The target is the bacterial molybdopterin synthase sulfur carrier subunit.

Target sequence: MIKVRFFAMLKNKTGKEEVNLSVPDNITLEKLKAILKNEFPAIAEFIERKSIMISVNQEFATNTTIIKDGDEVALLPPFSGG

Starting minibinder sequence: SNEAEARAGYNILVAIYRELRGASFSKRKAVNLLRFEFEQYIEGKARDNPDLQRLLREAFDRFLEKFKDDPQ

Predicted structure:
């Protein structure tokens, strides 16, 4: 189980500030992005176009970052309007 | 324009920083995250645009200056 937090306009698009999400343990951030697109269609295009910013446990992360049970994942809006 | 894009970048930096701080990110973690993400943004958006690169880096410096006295 991980905690997913939505920041700024992403809160409005999902209607949530945070959720608990059940995911396989030890997946990559790349795989988590695929799950997030399916779970939160309203922000899928931001995730798909690599415009969204993602932190893991308040640190920057890359697509190869491993997500573990109990991690906190924050989703932040892009620097451009798209 | 490059100037409009840099102004937008600055405004977004300020807005996200405040959101992160309100969510209990320390100043150091918020700045480190935004520095990493903003450099990736510059590398993608302004790869072949030196004027925009300069303006975006100046915008980040102004962001740091705006919050220089903010507590850690």
């Amino acid at each position: 189980m991980i905690k997913v937090r939505f920041f700024a306009m992403l809160k409005n698009k999902t209607g949530k500030e945070e959720v608990n999400l059940s995911v396989p343990d030890n997946i990559t951030l790349e795989k988590l992005k695929a799950i997030l697109k399916n779970e939160f269609p309203a922000i899928a295009e931001f995730i798909e176009r690599k415009s969204i910013m993602i932190s893991v446990n308040q640190e920057f992360a890359t697509n190869t970052t491993i997500i573990k049970d109990g991690d906190e994942v924050a989703l932040l809006p892009p620097f451009s309007g798209g | 324009s490059n100037e409009a894009e840099a102004r937008a970048g600055y405004n977004i930096l300020v807005a996200i920083y405040r959101e992160l701080r309100g969510a209990s990110f320390s100043k150091r973690k918020a700045v480190n995250l935004l520095r990493f993400e903003f450099e990736q943004y510059i590398e993608g958006k302004a790869r072949d645009n030196p004027d925009l690169q300069r303006l975006l880096r100046e915008a980040f410096d102004r962001f740091l200056e705006k919050f220089k006295d903010d507590p850690q």

Nothing here rests on measurement: every structure and every effect on binding is predicted.

## Variant 1: positions 19 and 36

Glutamate 19 to glutamine, together with phenylalanine 36 to tyrosine, is computed to be negative for binding compared with the reference, the best design so far (here the starting one). In the reference, Glu19 on helix 1 touches target Ala8 and forms a salt bridge with target Lys11, while Phe36 on helix 2 lies against target Phe60. The variant cannot be placed reliably on the target. Either the lost charge or the added hydroxyl could be responsible.

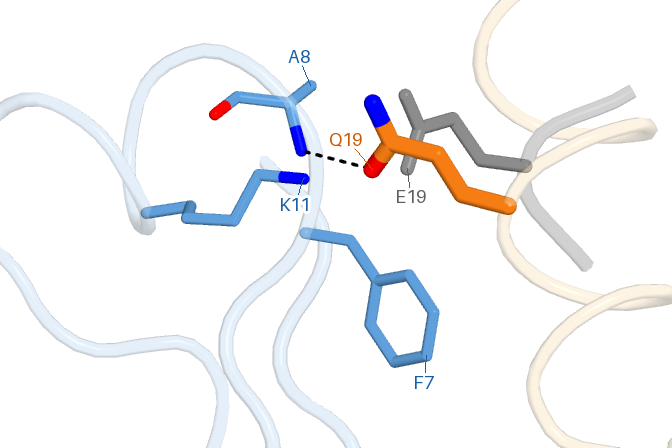
Glutamate 19 to glutamine, with the old side chain in gray, the new one in orange, and target Phe7, Ala8 and Lys11 in blue. Only one of the repeated predictions is pictured each time, with dashes for its possible hydrogen bonds; the discussion ignores those that don't recur across predictions.

## Variant 2: position 38

The complex bearing phenylalanine 38 to valine is predicted to be about as tight as that of the reference, which is retained. Both side chains reach from helix 2 to target Phe79, suggesting that an aromatic ring is dispensable here. Binder Leu56 replaces Leu34 against that same target residue, and binder Phe25 gains contact with target Phe7.

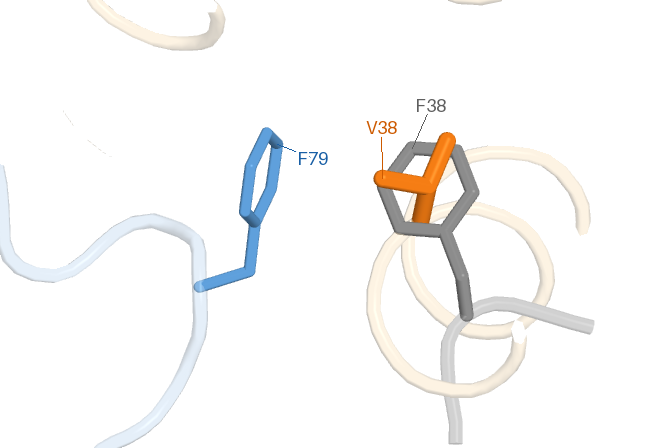
Phenylalanine 38 to valine, beside target Phe79.

## Variant 3: positions 23 and 29

Relative to the reference, alanine 23 to aspartate with lysine 29 to histidine is expected to make a much poorer binder. Ala23, on helix 1, rests on target Phe7 and hydrogen bonds through its backbone to target Arg5, whereas Lys29, on helix 2, only grazes target Gln58 and Glu59. No dependable binding mode emerges for the variant. A carboxylate beside an aromatic ring may be costly, as may losing a positive charge near a glutamate, but the two effects cannot be separated.

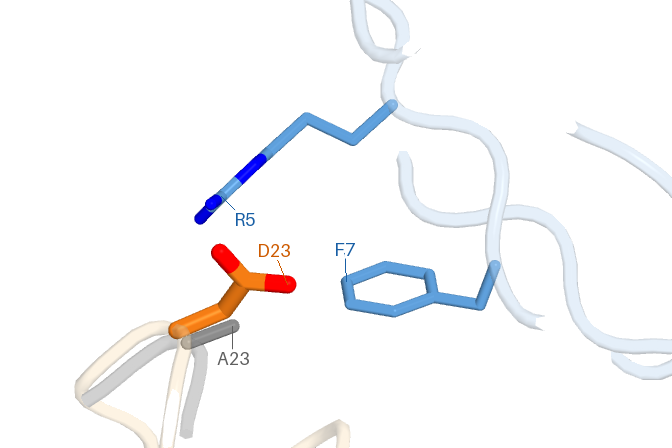
Alanine 23 to aspartate, beside target Arg5 and Phe7.

## Variant 4: positions 8 and 20

Consider alanine 8 to glutamine with leucine 20 to lysine, both on helix 1. Predicted affinity falls far below that of the reference. Binder Ala8 has no consistent partner on the target, but Leu20 sits against target Phe7 and Leu76. Burying a charge on this hydrophobic patch seems the likelier cause, although the substitutions are paired and the variant's placement is uncertain.

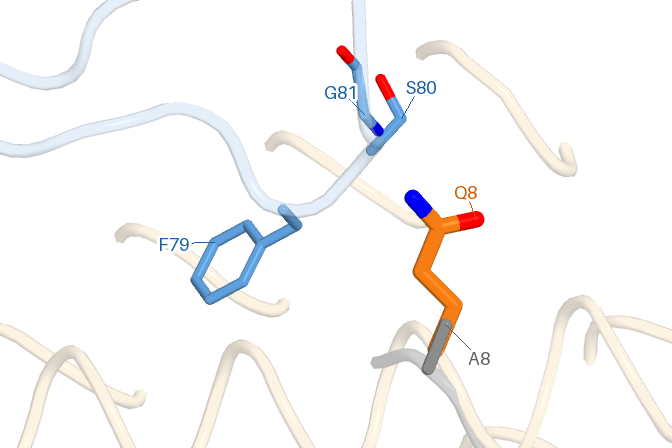
Alanine 8 to glutamine, superposed on the reference complex, with target Phe79, Ser80 and Gly81.

## Variant 5: position 23

With alanine 23 to valine in place, the binder roughly matches the reference in predicted binding, and alanine is kept. Valine preserves the contact with target Phe7 and leans on target Arg5, but the backbone hydrogen bond to that arginine disappears. The added packing may simply offset the lost bond.

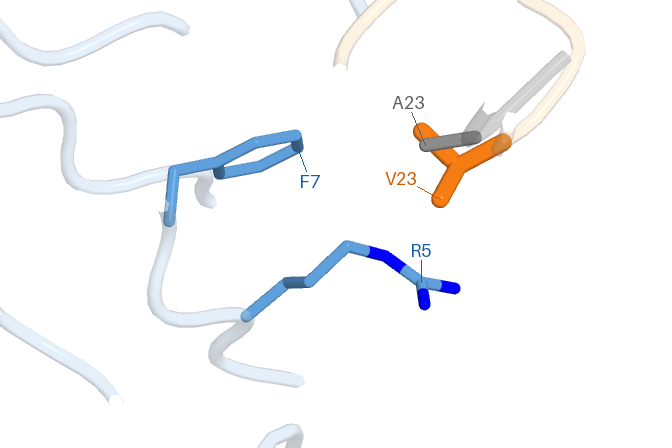
Alanine 23 to valine, beside target Arg5 and Phe7.

## Variant 6: position 33

Compared with the reference, leucine 33 to glutamine is computed to be unfavorable for binding. Leu33 projects from helix 2 onto target Ser55, Phe60 and Leu76. The variant yields no trustworthy complex, but a polar amide would plausibly give up water on this largely nonpolar surface for little return.

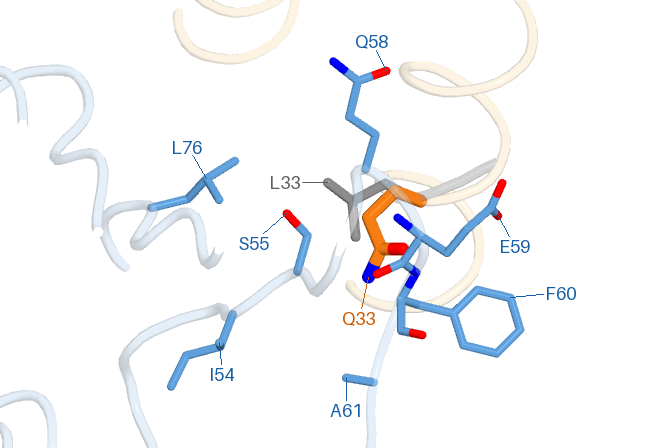
Leucine 33 to glutamine, superposed on the reference complex, among target residues including Ser55, Phe60 and Leu76.

## Variant 7: positions 20 and 37

The complex bearing leucine 20 to glutamate and glutamate 37 to arginine is predicted to be far looser than that of the reference, and its geometry is unresolved. The first substitution puts a charge where leucine meets target Phe7 and Leu76. The second reverses the charge of a helix 2 residue lying on target Met53 and Phe79. Both charges have now fared badly at position 20, which suggests a need for a hydrophobic residue, though neither is tested alone.

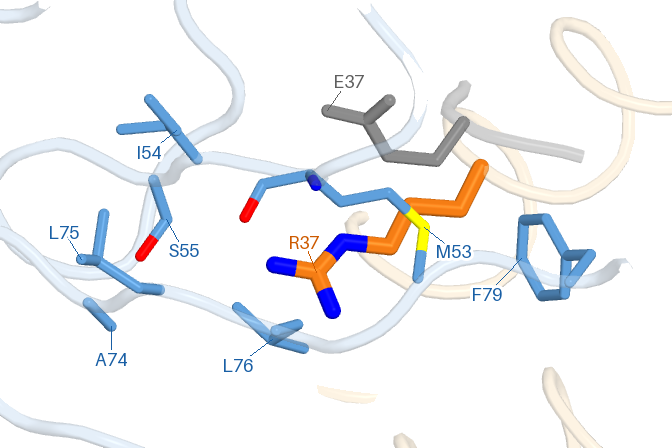
Glutamate 37 to arginine, superposed on the reference complex, among target residues including Met53, Leu76 and Phe79.

## Variant 8: position 13

Relative to the reference, leucine 13 to lysine makes a much weaker predicted binder. Leu13, on helix 1, is one of several hydrophobic side chains gathered around target Phe79. No reliable arrangement is found with lysine, whose charge presumably disrupts the nonpolar enclosure of the ring.

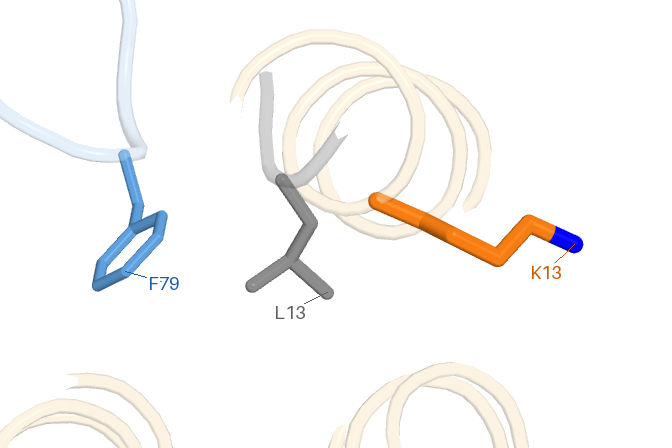
Leucine 13 to lysine, superposed on the reference complex, beside target Phe79.

## Variant 9: position 33

Consider leucine 33 to alanine. Computed affinity is lowered relative to the reference, and the binder's position is poorly defined. Alanine is nonpolar, but its methyl group is probably too short to span target Ser55, Phe60 and Leu76 as leucine does. Avoiding polarity therefore appears insufficient at this site.

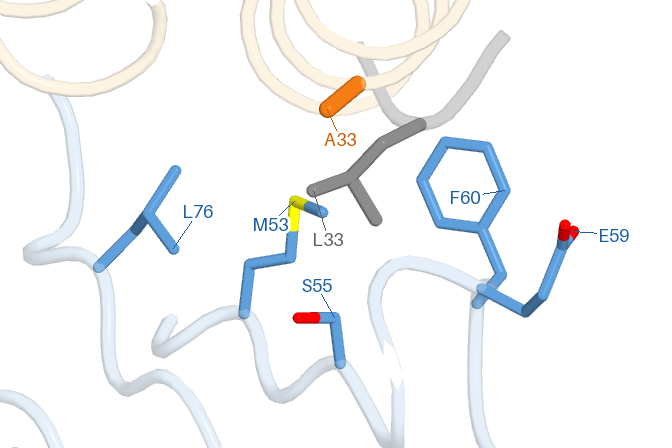
Leucine 33 to alanine, among target residues including Ser55, Phe60 and Leu76.

## Variant 10: position 33

With leucine 33 to tyrosine in place, the binder is predicted to underperform the reference. Again there is no dependable structure, but the rigid ring may not fit the space leucine occupies against target Ser55, Phe60 and Leu76. Polar, smaller and larger replacements all lose ground, pointing to a preference for a medium aliphatic side chain. The starting design remains the reference.

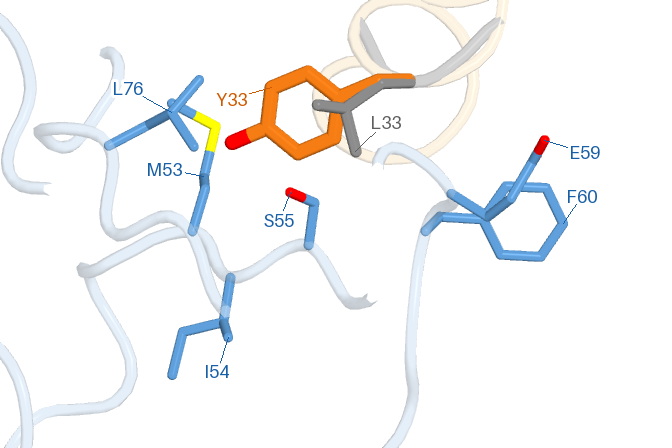
Leucine 33 to tyrosine, superposed on the reference complex, among target residues including Met53, Ser55, Phe60 and Leu76.

## Variant 11: position 12

Isoleucine 12 to tyrosine is computed to be strongly positive for binding compared with the reference. Ile12, on helix 1, touches only target Phe79. Tyrosine keeps that contact, extends to target Pro78, and hydrogen bonds to the target backbone at Pro77 and Phe79. A ring tipped with a hydroxyl seems well suited to a loop offering both nonpolar side chains and accessible backbone.

Elsewhere, binder Glu5 and Tyr41 reach target Gly81, binder Glu37 shifts from target Phe79 to Pro78, and binder Leu34 leaves target Phe79. This variant becomes the reference.

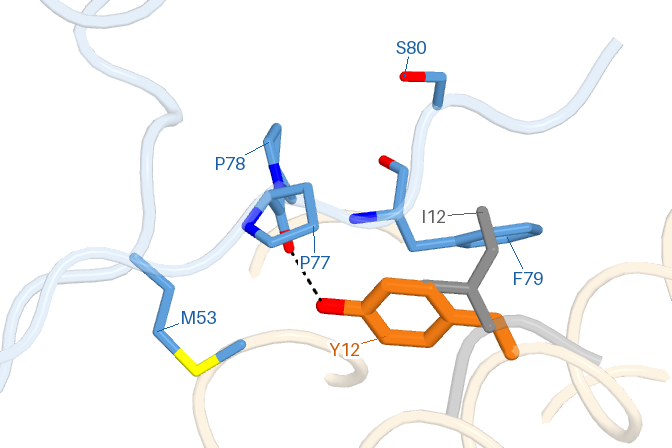
Isoleucine 12 to tyrosine, with target Met53, Pro77, Pro78, Phe79 and Ser80.

## Variant 12: position 36

The complex bearing phenylalanine 36 to isoleucine is modelled as tighter than that of the reference. Phenylalanine meets only target Phe60, whereas isoleucine also engages target Met53, perhaps because its branched shape fits better between them. Binder Tyr12 adds packing against target Pro77 and Ser80, and binder Leu13 against target Phe79, while the recent contacts of binder Glu5, Glu37 and Tyr41 lapse. Ile36 joins Tyr12 in the reference.

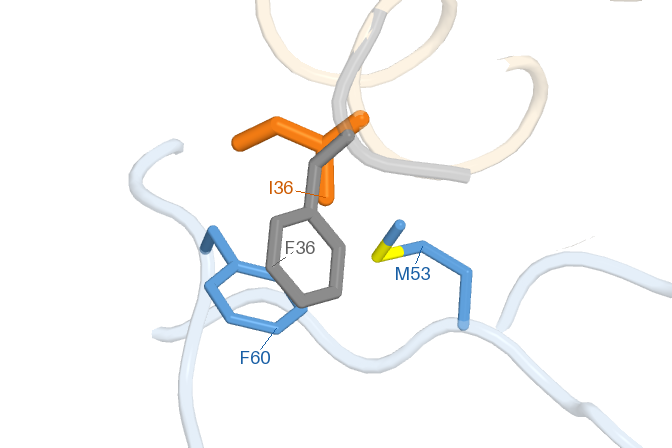
Phenylalanine 36 to isoleucine, beside target Met53 and Phe60.

## Variant 13: position 19

Relative to the reference, glutamate 19 to phenylalanine is expected to make a poorer binder. Here Glu19 touches target Phe7 and Ala8, hydrogen bonds to the backbone of the latter, and pairs with target Lys11. Phenylalanine retains only the packing against target Ala8, and contacts around target Phe79 rearrange, with both gains and losses. The missing polar interactions probably account for the decline, consistent with the earlier variant carrying glutamine here.

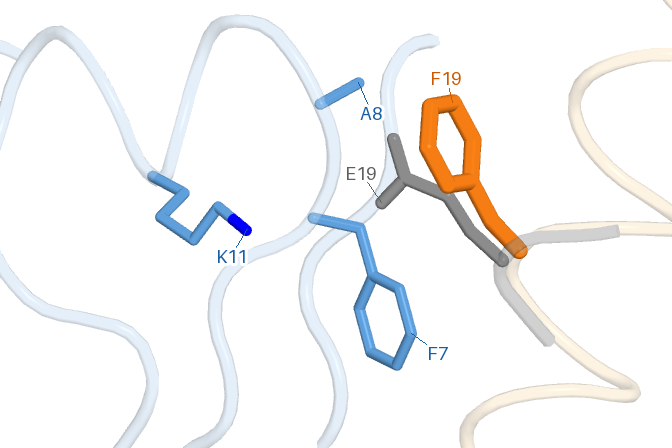
Glutamate 19 to phenylalanine, with target Phe7, Ala8 and Lys11.

## Variant 14: position 16

Consider isoleucine 16 to tyrosine, on helix 1. Predicted affinity is lower than for the reference. Isoleucine covers target Leu76 and Pro77; tyrosine keeps the proline but exchanges the leucine for target Ala8. Binder Tyr12 and Leu13 also lose packing on the target loop, so the larger ring may be displacing its neighbors. Renewed contacts from binder Glu5, Glu37 and Tyr41 apparently do not compensate.

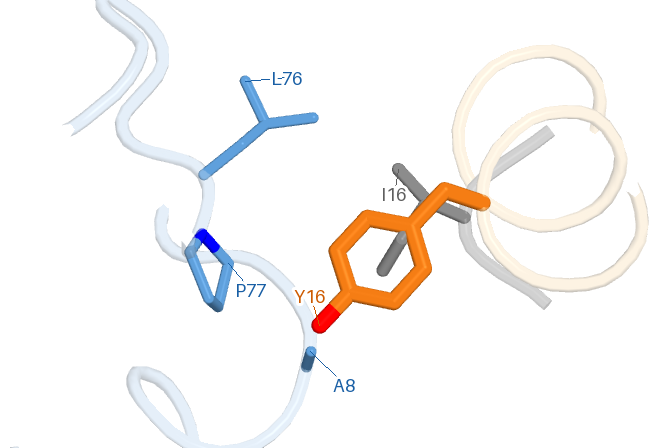
Isoleucine 16 to tyrosine, with target Ala8, Leu76 and Pro77.

## Variant 15: positions 37 and 38

With glutamate 37 to glutamine and phenylalanine 38 to leucine in place, the binder is predicted to outperform the reference. Glu37 lies against target Met53 and Phe79 and hydrogen bonds to the backbone of the latter. Gln37 stays on target Met53 but bonds instead to the backbone of target Pro77, while Leu38 preserves the contact with target Phe79.

An amide can donate a hydrogen bond to a backbone carbonyl and is easier to bury than a carboxylate. This may explain the gain, but neither substitution is isolated, and both pass into the reference.

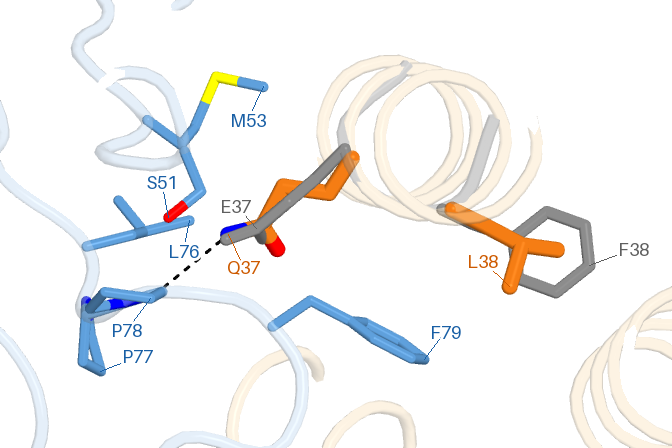
Glutamate 37 to glutamine and phenylalanine 38 to leucine, among target residues including Met53, Pro77 and Phe79.

## Variant 16: positions 16 and 23

Compared with the reference, isoleucine 16 to valine with alanine 23 to methionine is computed to be strongly negative for binding. The shorter Val16 holds target Leu76 but loses Pro77. Met23 keeps target Phe7, adds packing against target Arg5 and Glu17, and hydrogen bonds through its backbone to that arginine. Meanwhile, binder Tyr12 and Glu19 lose their packing against target Pro77 and Ala8, respectively. Helix 1 may sit less well despite the new contacts, and either substitution could be responsible.

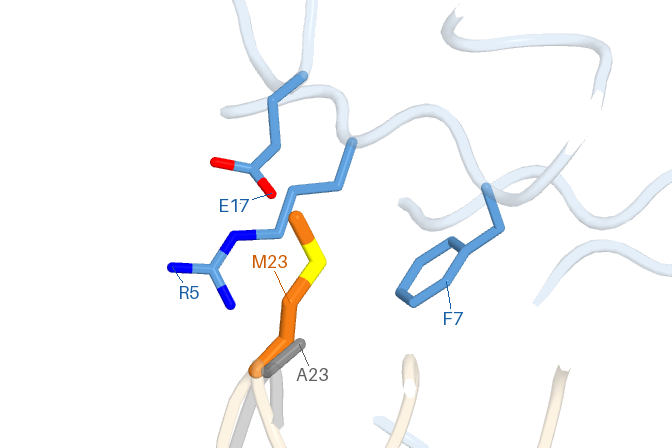
Alanine 23 to methionine, with target Arg5, Phe7 and Glu17.

## Variant 17: position 37

The complex bearing glutamine 37 to aspartate is predicted to be looser than that of the reference. Aspartate touches target Met53 and Phe79, and binder Glu5 reaches target Gly81, but the hydrogen bond to the backbone of target Pro77 is lost. Because aspartate is shorter, charged and lacks a side-chain donor, the result supports the inference that a neutral amide suits this site.

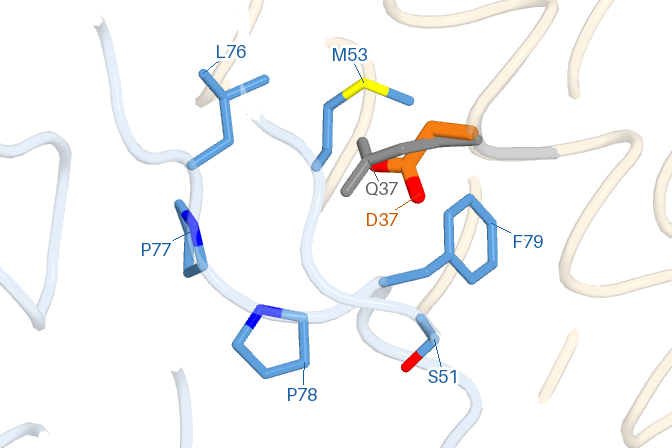
Glutamine 37 to aspartate, among target residues including Met53, Pro77 and Phe79.

## The resulting design

The best design overall is variant 15, which is predicted to bind far better than the starting minibinder. It carries isoleucine 12 to tyrosine, phenylalanine 36 to isoleucine, glutamate 37 to glutamine and phenylalanine 38 to leucine.

Final sequence: SNEAEARAGYNYLVAIYRELRGASFSKRKAVNLLRIQLEQYIEGKARDNPDLQRLLREAFDRFLEKFKDDPQ

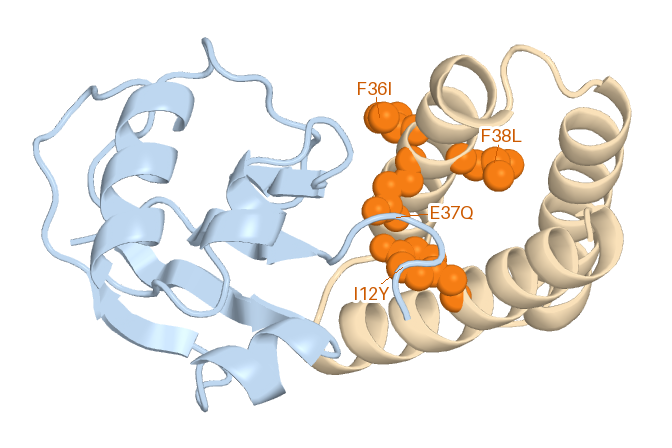
The final complex, with the target in pale blue, the binder in pale orange, and side chains that differ from the start as orange spheres.

The predictions favor a binder that surrounds target Phe79 with nonpolar surface, supplied here by Tyr12, Leu13, Leu38, Tyr41 and Leu56, and that hydrogen bonds to the adjoining loop backbone. Tyrosine at position 12 does both and gives the largest computed gain. Glutamine at 37 also bonds to that backbone, while position 38 need not be aromatic.

Across the rest of the site, they favor medium aliphatic residues: Ile16 on target Leu76 and Pro77, Leu20 on target Phe7 and Leu76, Leu33 on target Ser55 and Phe60, and Ile36 on target Met53 and Phe60. Glutamate is preferred at binder position 19, opposite target Lys11, and alanine or valine serves at 23.

They disfavor lysine at binder position 13, tyrosine at 16, phenylalanine at 19, aspartate at 37, and glutamine, alanine or tyrosine at 33. Charged residues at 20, valine at 16, and aspartate or methionine at 23 also appear best avoided, although that evidence comes only from paired substitutions.